# Designing a minibinder for an archaeal dehydratase

A site that mixes oily side chains, an open strand edge and a rim of acids makes competing demands on a binder. Hydrocarbon needs covering, backbone needs hydrogen-bond partners, and carboxylates need either water or a suitable substitute. That was the problem posed by a putative pterin-4-alpha-carbinolamine dehydratase from a Thermoproteota archaeon.

Target sequence: MVKLSETEINERLKELKNWRKEDNYLVRNLQFDDFVSAVNFINKIVPISEELEHHPDIELKDYNKLTIKLTTHDEGGITELDFILAKKIEDIVSSAK

Starting minibinder, 63 residues: MKITLEELLRRMPRGEEILAKLSREEKERIKREIAEFFREHSPWEAVEVGFEKGSLRIILRYR

Co-folded model of the target and the binder:
């Protein structure tokens, strides 16, 4: 998997509106009604991450605020795999509405 | 103050007041309970658990 250029990242982000680039990470902030809801969401990411063999970094703040960060450490930056995972995570967010 | 993990999490929007009332021992107990919760109920491990300025912060790593 090859590290994406800045131009490629910016083009891909146009189609992924709730995500942003911070340094070498794609970042998504989410807020849930309670702690259990946040944990349930994290666990819904598991089968997708196992299928892609690619796992996000996760920070849970307070009791209900998630920060999901994606990068490909072996490549030192954002790759196509990060965008594939981000899109699948966003599908989970949309279906949870 | 003796507070359950569930009660603490429910009150965290006002965390600075609640955390100020917890002893060091109570804070350490809650950190252990959070770590155990993730270890028992998820493939993620809580590699950092902290109480800072009225916030509970948990960093998760996939095991």
């Amino acid at each position: 998997m090859v590290k994406l250029s800045e131009t490629e990242i910016n083009e891909r982000l146009k189609e992924l509106k709730n995500w942003r680039k911070e340094d070498n990470y794609l970042v998504r902030n989410l807020q849930f009604d309670d702690f259990v809801s946040a944990v349930n969401f994290i666990n819904k990411i598991v089968p997708i991450s196992e299928e892609l063999e690619h796992h996000p970094d996760i920070e849970l703040k307070d009791y209900n605020k998630l920060t999901i960060k994606l990068t490909t450490h072996d490549e030192g930056g954002i790759t196509e795999l990060d965008f594939i995972l981000a899109k699948k995570i966003e599908d989970i967010v949309s279906s949870a509405k | 103050m003796k507070i359950t993990l569930e009660e603490l999490l429910r009150r965290m929007p006002r965390g600075e007041e609640i955390l100020a009332k917890l002893s060091r021992e109570e804070k350490e107990r809650i950190k252990r309970e959070i770590a155990e919760f993730f270890r028992e109920h998820s493939p993620w491990e809580a590699v950092e658990v902290g109480f800072e300025k009225g916030s509970l912060r948990i960093i998760l790593r996939y095991r």

Every structure here was computed, and the effect of each swap was inferred from the predicted interface rather than measured.

In the starting model, the binder's helices covered the target's Phe35, Val39 and Tyr63, while binder Trp44 lay against a hydrophobic patch. The binder's second strand paired with the target's strand edge. Both chains have an Ile58 and a Leu60, and each chain's Ile58 paired with the other's Leu60. Each round was compared with the working design, the best sequence up to that point.

## Round 1: I58L

Checked in silico, I58L looked like a downgrade. Binder Ile58 had packed against target Leu60 and hydrogen-bonded to it, backbone to backbone. The leucine variant could not be placed confidently on the target. Isoleucine branches next to the backbone, which suits strands, so shape may have mattered even at equal size.

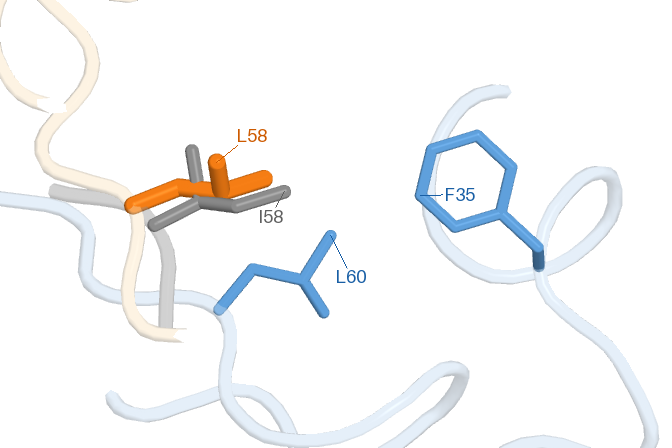
I58L, with the old side chain in gray, the new one in orange, and target Phe35 and Leu60 in blue. These views use one predicted model apiece and draw its polar contacts as dashes; only those that persist from model to model count as bonds in the text.

## Round 2: I58F

I58F was predicted to reduce affinity relative to the working design. Again no reliable pose emerged, leaving the contact with target Leu60 uncertain. Phenylalanine, like leucine, is hydrophobic but lacks isoleucine's early branch, suggesting that oiliness alone was not enough here.

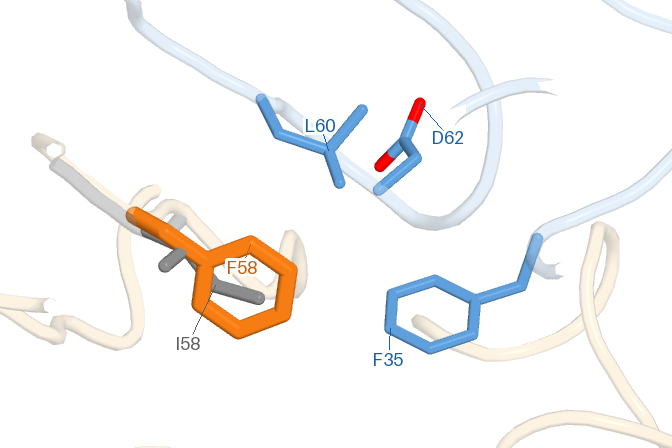
I58F beside target Phe35, Leu60 and Asp62.

## Round 3: P43S and Y62R

With P43S and Y62R made, the binder was expected to grip more loosely. Binder Pro43 had rested on target Val46, while binder Tyr62 had hydrogen-bonded to target Glu50 and packed against it and His55. The variant's pose was uncertain. Arginine might seem a natural partner for glutamate, but the pair removed both an aromatic ring and a loop-stiffening proline, and either loss could have been responsible.

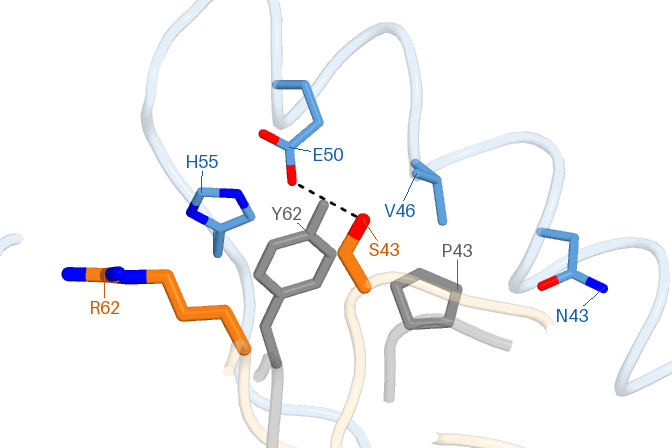
P43S and Y62R with target Asn43, Val46, Glu50 and His55.

## Round 4: L56Y and Y62F

The variant carrying L56Y and Y62F engaged the target less strongly in the prediction. Binder Leu56 had touched target Asp62 and hydrogen-bonded with its backbone. Tyrosine added bulk there, while Y62F removed the hydroxyl available to target Glu50. With no dependable pose and the swaps made together, the cause stayed open.

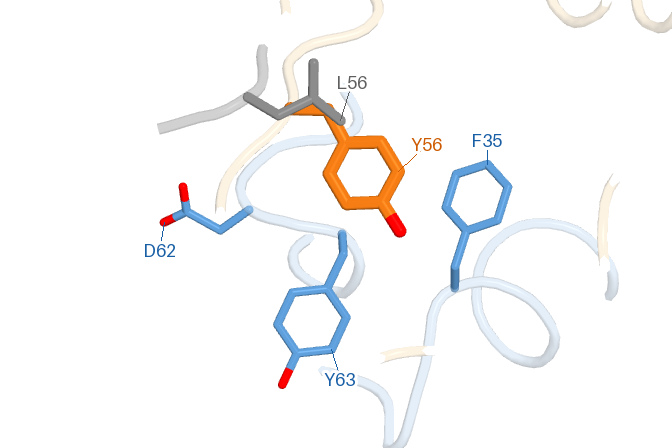
L56Y near target Phe35, Asp62 and Tyr63.

## Round 5: W44M

In silico, W44M looked like a wash. Binder Trp44 had covered target Ile42, Val46, Pro56 and Ile58, and methionine reached all but Pro56. Nearby, binder Ser42 gained a hydrogen bond to target Asn43. The patch apparently accepted a smaller hydrophobic group, but the swap was not kept.

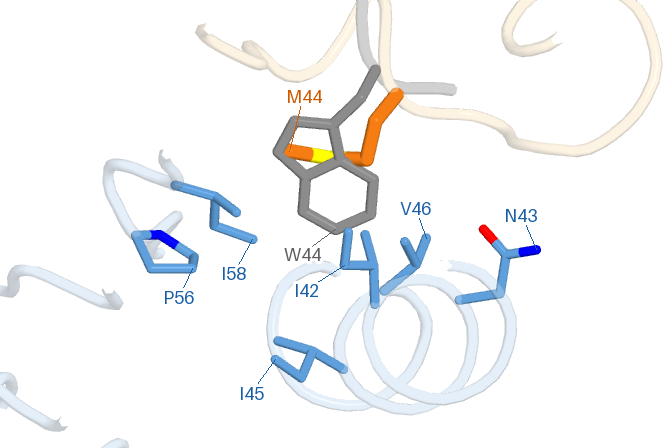
W44M among target Ile42, Asn43, Ile45, Val46, Pro56 and Ile58.

## Round 6: L60E and Y62Q

Together, L60E and Y62Q were predicted to reduce affinity sharply. Binder Leu60 had packed against target Ile42 and Ile58, where a glutamate would probably pay heavily for shedding its water. Glutamine also removed the ring that had lain against target Glu50 and His55. Neither explanation was isolated, and the variant had no trustworthy pose.

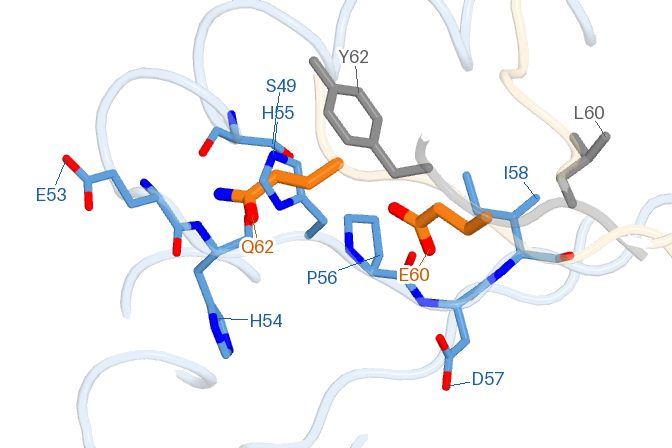
L60E and Y62Q laid onto the earlier design's pose, with target Ser49, Glu53, His54, His55, Pro56, Asp57 and Ile58.

## Round 7: L9F and L56F

With L9F and L56F in place, the predicted grip was about as tight as before. Binder Phe9 touched target Phe35, as leucine had. Binder Phe56 kept the backbone hydrogen bond with target Asp62 but no longer packed against it. The larger side chains brought no evident benefit, and both were set aside.

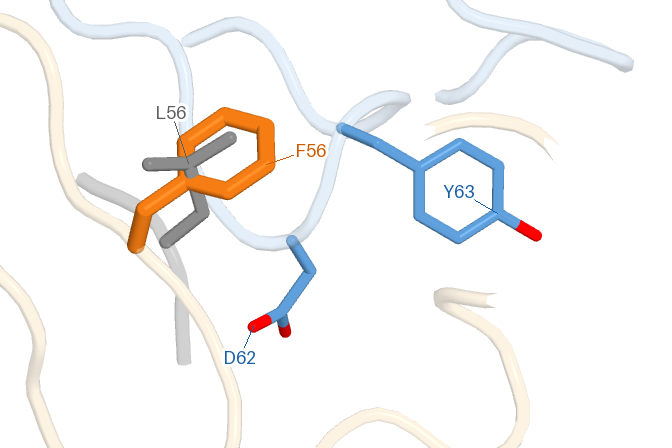
L56F beside target Asp62 and Tyr63.

## Round 8: F38M

The F38M variant was modelled to engage the target about as strongly as the working design. Binder Phe38 had touched target Phe35 and Val39, whereas methionine reached only Val39. Elsewhere, binder Met12 met target Asp62 and binder Ser42 bonded to target Asn43, perhaps offsetting the loss. The starting sequence remained the working design.

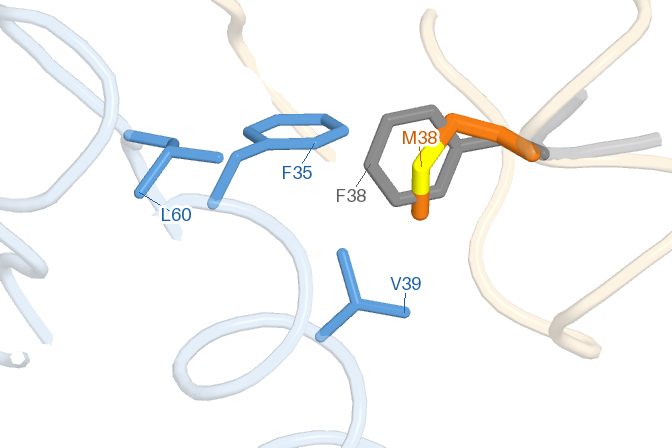
F38M with target Phe35, Val39 and Leu60.

## Round 9: P13K

Checked computationally, P13K looked like a large upgrade and was carried forward. Lysine packed against target Tyr63, as proline had, but contacts shifted elsewhere. Binder Met12 reached target Asp62, binder Ser42 bonded to target Asn43, and binder Trp44 bonded to the backbone of target Ile42. Binder Arg57 and Ile58 stopped packing against target Glu59 and Leu60, respectively.

Proline cannot donate a backbone hydrogen bond, so replacing it may have let the first helix settle better. A positive charge should also suit the target's nearby Asp33 and Asp34.

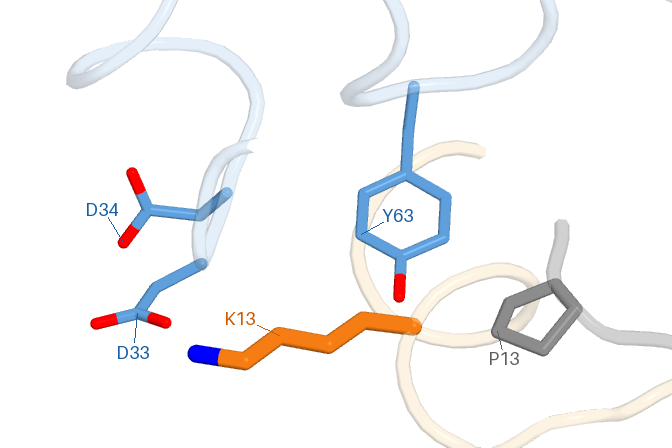
P13K, with the old binder laid onto the new pose, near target Asp33, Asp34 and Tyr63.

## Round 10: L56F

L56F, now made alone on the Lys13 design, was predicted to lower affinity. Phenylalanine retained leucine's backbone hydrogen bonding to target Asp62 and added packing against it. Binder Arg57 and Ile58 also regained their earlier packing. These contacts did not explain the decline, a reminder that extra touching need not mean a better fit.

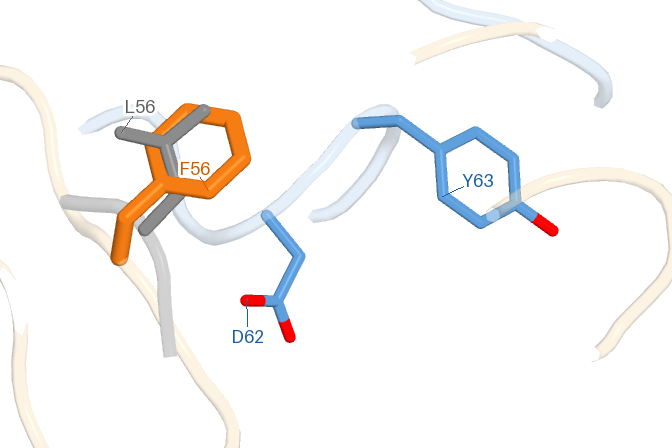
L56F with target Asp62 and Tyr63.

## Round 11: L56W

Once L56W was made, the binder was expected to hold on more loosely. Tryptophan kept the backbone pairing with target Asp62, packed against that residue and offered a side-chain hydrogen bond to its backbone. The bond from the binder's backbone to the Asp62 side chain disappeared. Since no variant with a ring at binder position 56 had helped, this loop may have been better suited to leucine.

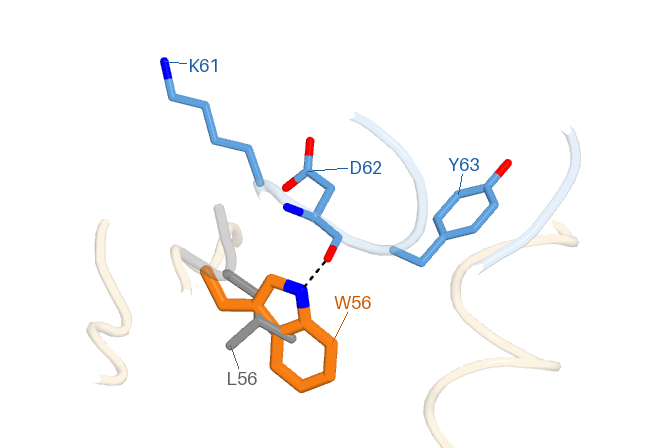
W44's neighbouring hairpin is not needed to place L56W, shown with target Lys61, Asp62 and Tyr63.

## Round 12: W44F

The W44F variant engaged the target more strongly in the model and became the working design. Phenylalanine gave up tryptophan's hydrogen bond to the backbone of target Ile42 but still covered target Ile42, Val46, Pro56 and Ile58. Binder Arg61 also gained a salt bridge to target Asp57.

A compact ring may have fitted this patch more comfortably than tryptophan while retaining the reach to target Pro56 that methionine lacked, although methionine was tried on an earlier sequence.

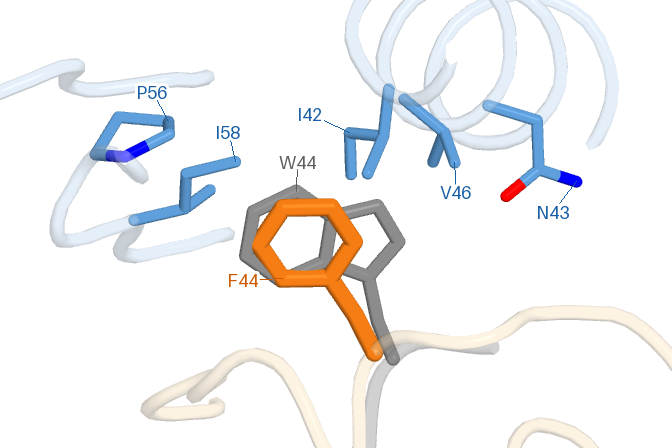
W44F among target Ile42, Asn43, Val46, Pro56 and Ile58.

## Round 13: M12E and R57Q

In silico, M12E with R57Q looked like a severe downgrade. Binder Glu12 kept methionine's contact with target Tyr63 but not with Asp62. Binder Gln57 lost arginine's salt bridge to target Glu59 and only grazed target Leu60 and Lys61. Binder Lys13 lost the packing and salt bridge it had by then formed with target Asp34, and binder Leu56 lost a hydrogen bond to target Asp62.

Both swaps made the binder more negative against an acidic surface. That was a plausible cause, though their shares could not be separated.

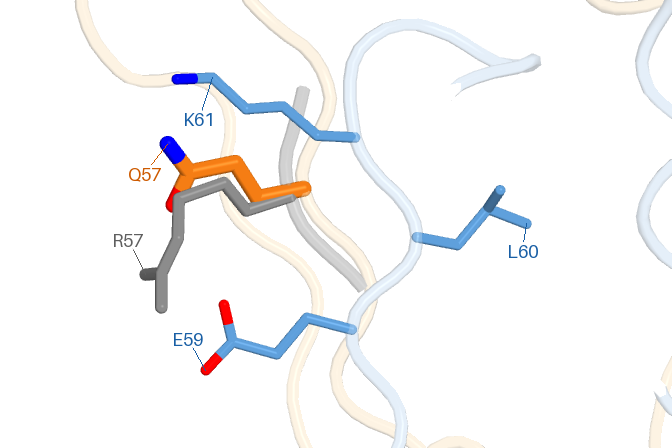
R57Q beside target Glu59, Leu60 and Lys61.

## Round 14: P43L

P43L was predicted to leave affinity about unchanged and was not adopted. Leucine rested on target Val46 just as proline had, suggesting that a nonpolar contact could serve here without proline's rigidity.

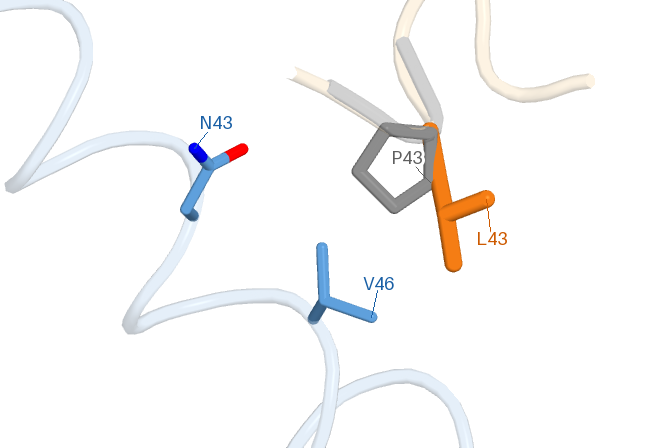
P43L near target Asn43 and Val46.

## Round 15: M12Y

With M12Y made, the computed grip was far looser. Tyrosine kept methionine's contacts with target Asp62 and Tyr63, even adding a hydrogen bond to Asp62. However, binder Lys13 traded its packing and salt bridge with target Asp34 for a bond to the backbone of target Asp33. Binder Leu56 exchanged a hydrogen bond to target Asp62 for packing. The rigid ring may have disturbed neighbours that flexible methionine accommodated.

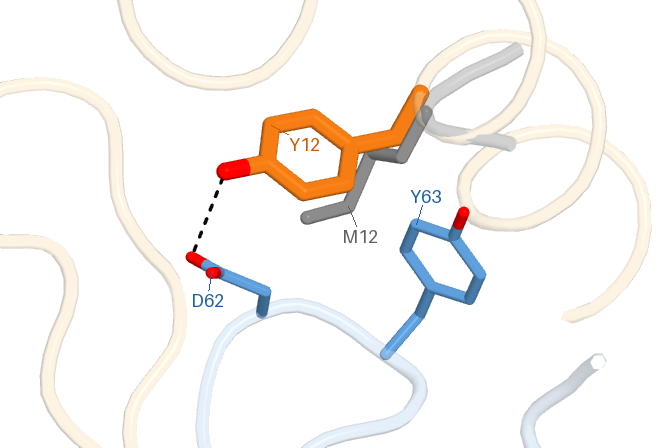
M12Y with target Asp62 and Tyr63.

## Round 16: L19V and E26D

The variant with L19V and E26D was predicted to engage the target more strongly, and both swaps were kept. Binder Leu19 had only brushed target Asp62, and valine made no lasting contact. Neither did glutamate or aspartate at binder position 26.

Binder Leu56 gained packing against target Asp62, while binder Lys13 lost its contacts with target Asp34 and binder Arg61 lost its salt bridge to target Asp57. Those salt bridges were apparently dispensable. The contacts did not account for the gain, and neither swap could be credited alone.

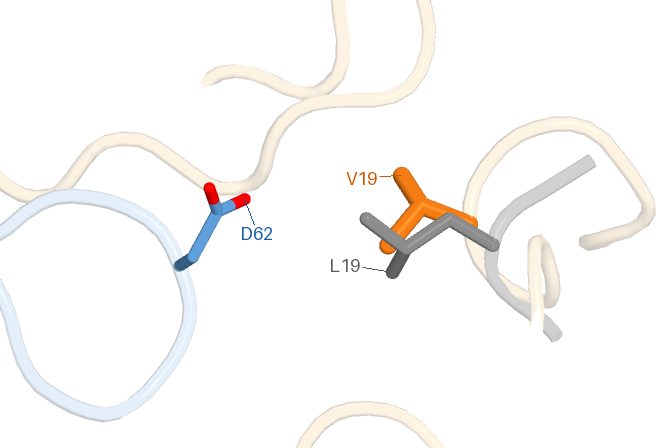
L19V near target Asp62.

## The resulting design

The best design carried P13K, L19V, E26D and W44F. It was predicted to bind far better than the start, with a confidently modelled interface.

Final sequence: MKITLEELLRRMKRGEEIVAKLSREDKERIKREIAEFFREHSPFEAVEVGFEKGSLRIILRYR

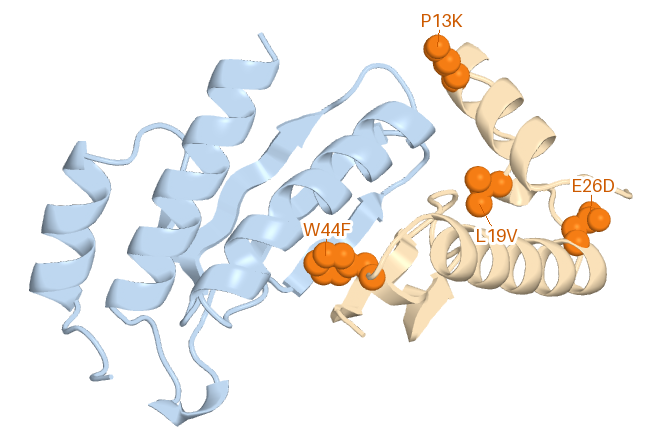
The whole final complex, with the target in pale blue, the binder in pale orange and side chains that differ from the start as orange spheres.

## What this target wants from a binder

The predictions favored a paired strand flanked by hydrophobic packing. Binder Leu56, Ile58 and Leu60 supplied backbone hydrogen bonds to target Asp62, Leu60 and Ile58, respectively. Binder Leu9, Phe37 and Phe38 covered the area around target Phe35 and Val39. Phenylalanine was the preferred residue at binder position 44, against target Ile42, Val46, Pro56 and Ile58, while binder position 43 accepted proline or leucine.

Along the acidic rim, the models favored flexible methionine at binder position 12 and, most clearly, lysine over proline at 13. The best design also kept binder Arg57 opposite target Glu59 and binder Tyr62 against target Glu50 and His55, though neither was changed in isolation. Binder Val19 and Asp26 helped as a pair without steady target contacts.

The predictions argued against aromatic rings at binder positions 56 and 58, leucine at 58 and tyrosine at 12. Paired swaps also suggested keeping new negative charge away from both the acidic rim and the hydrophobic patch.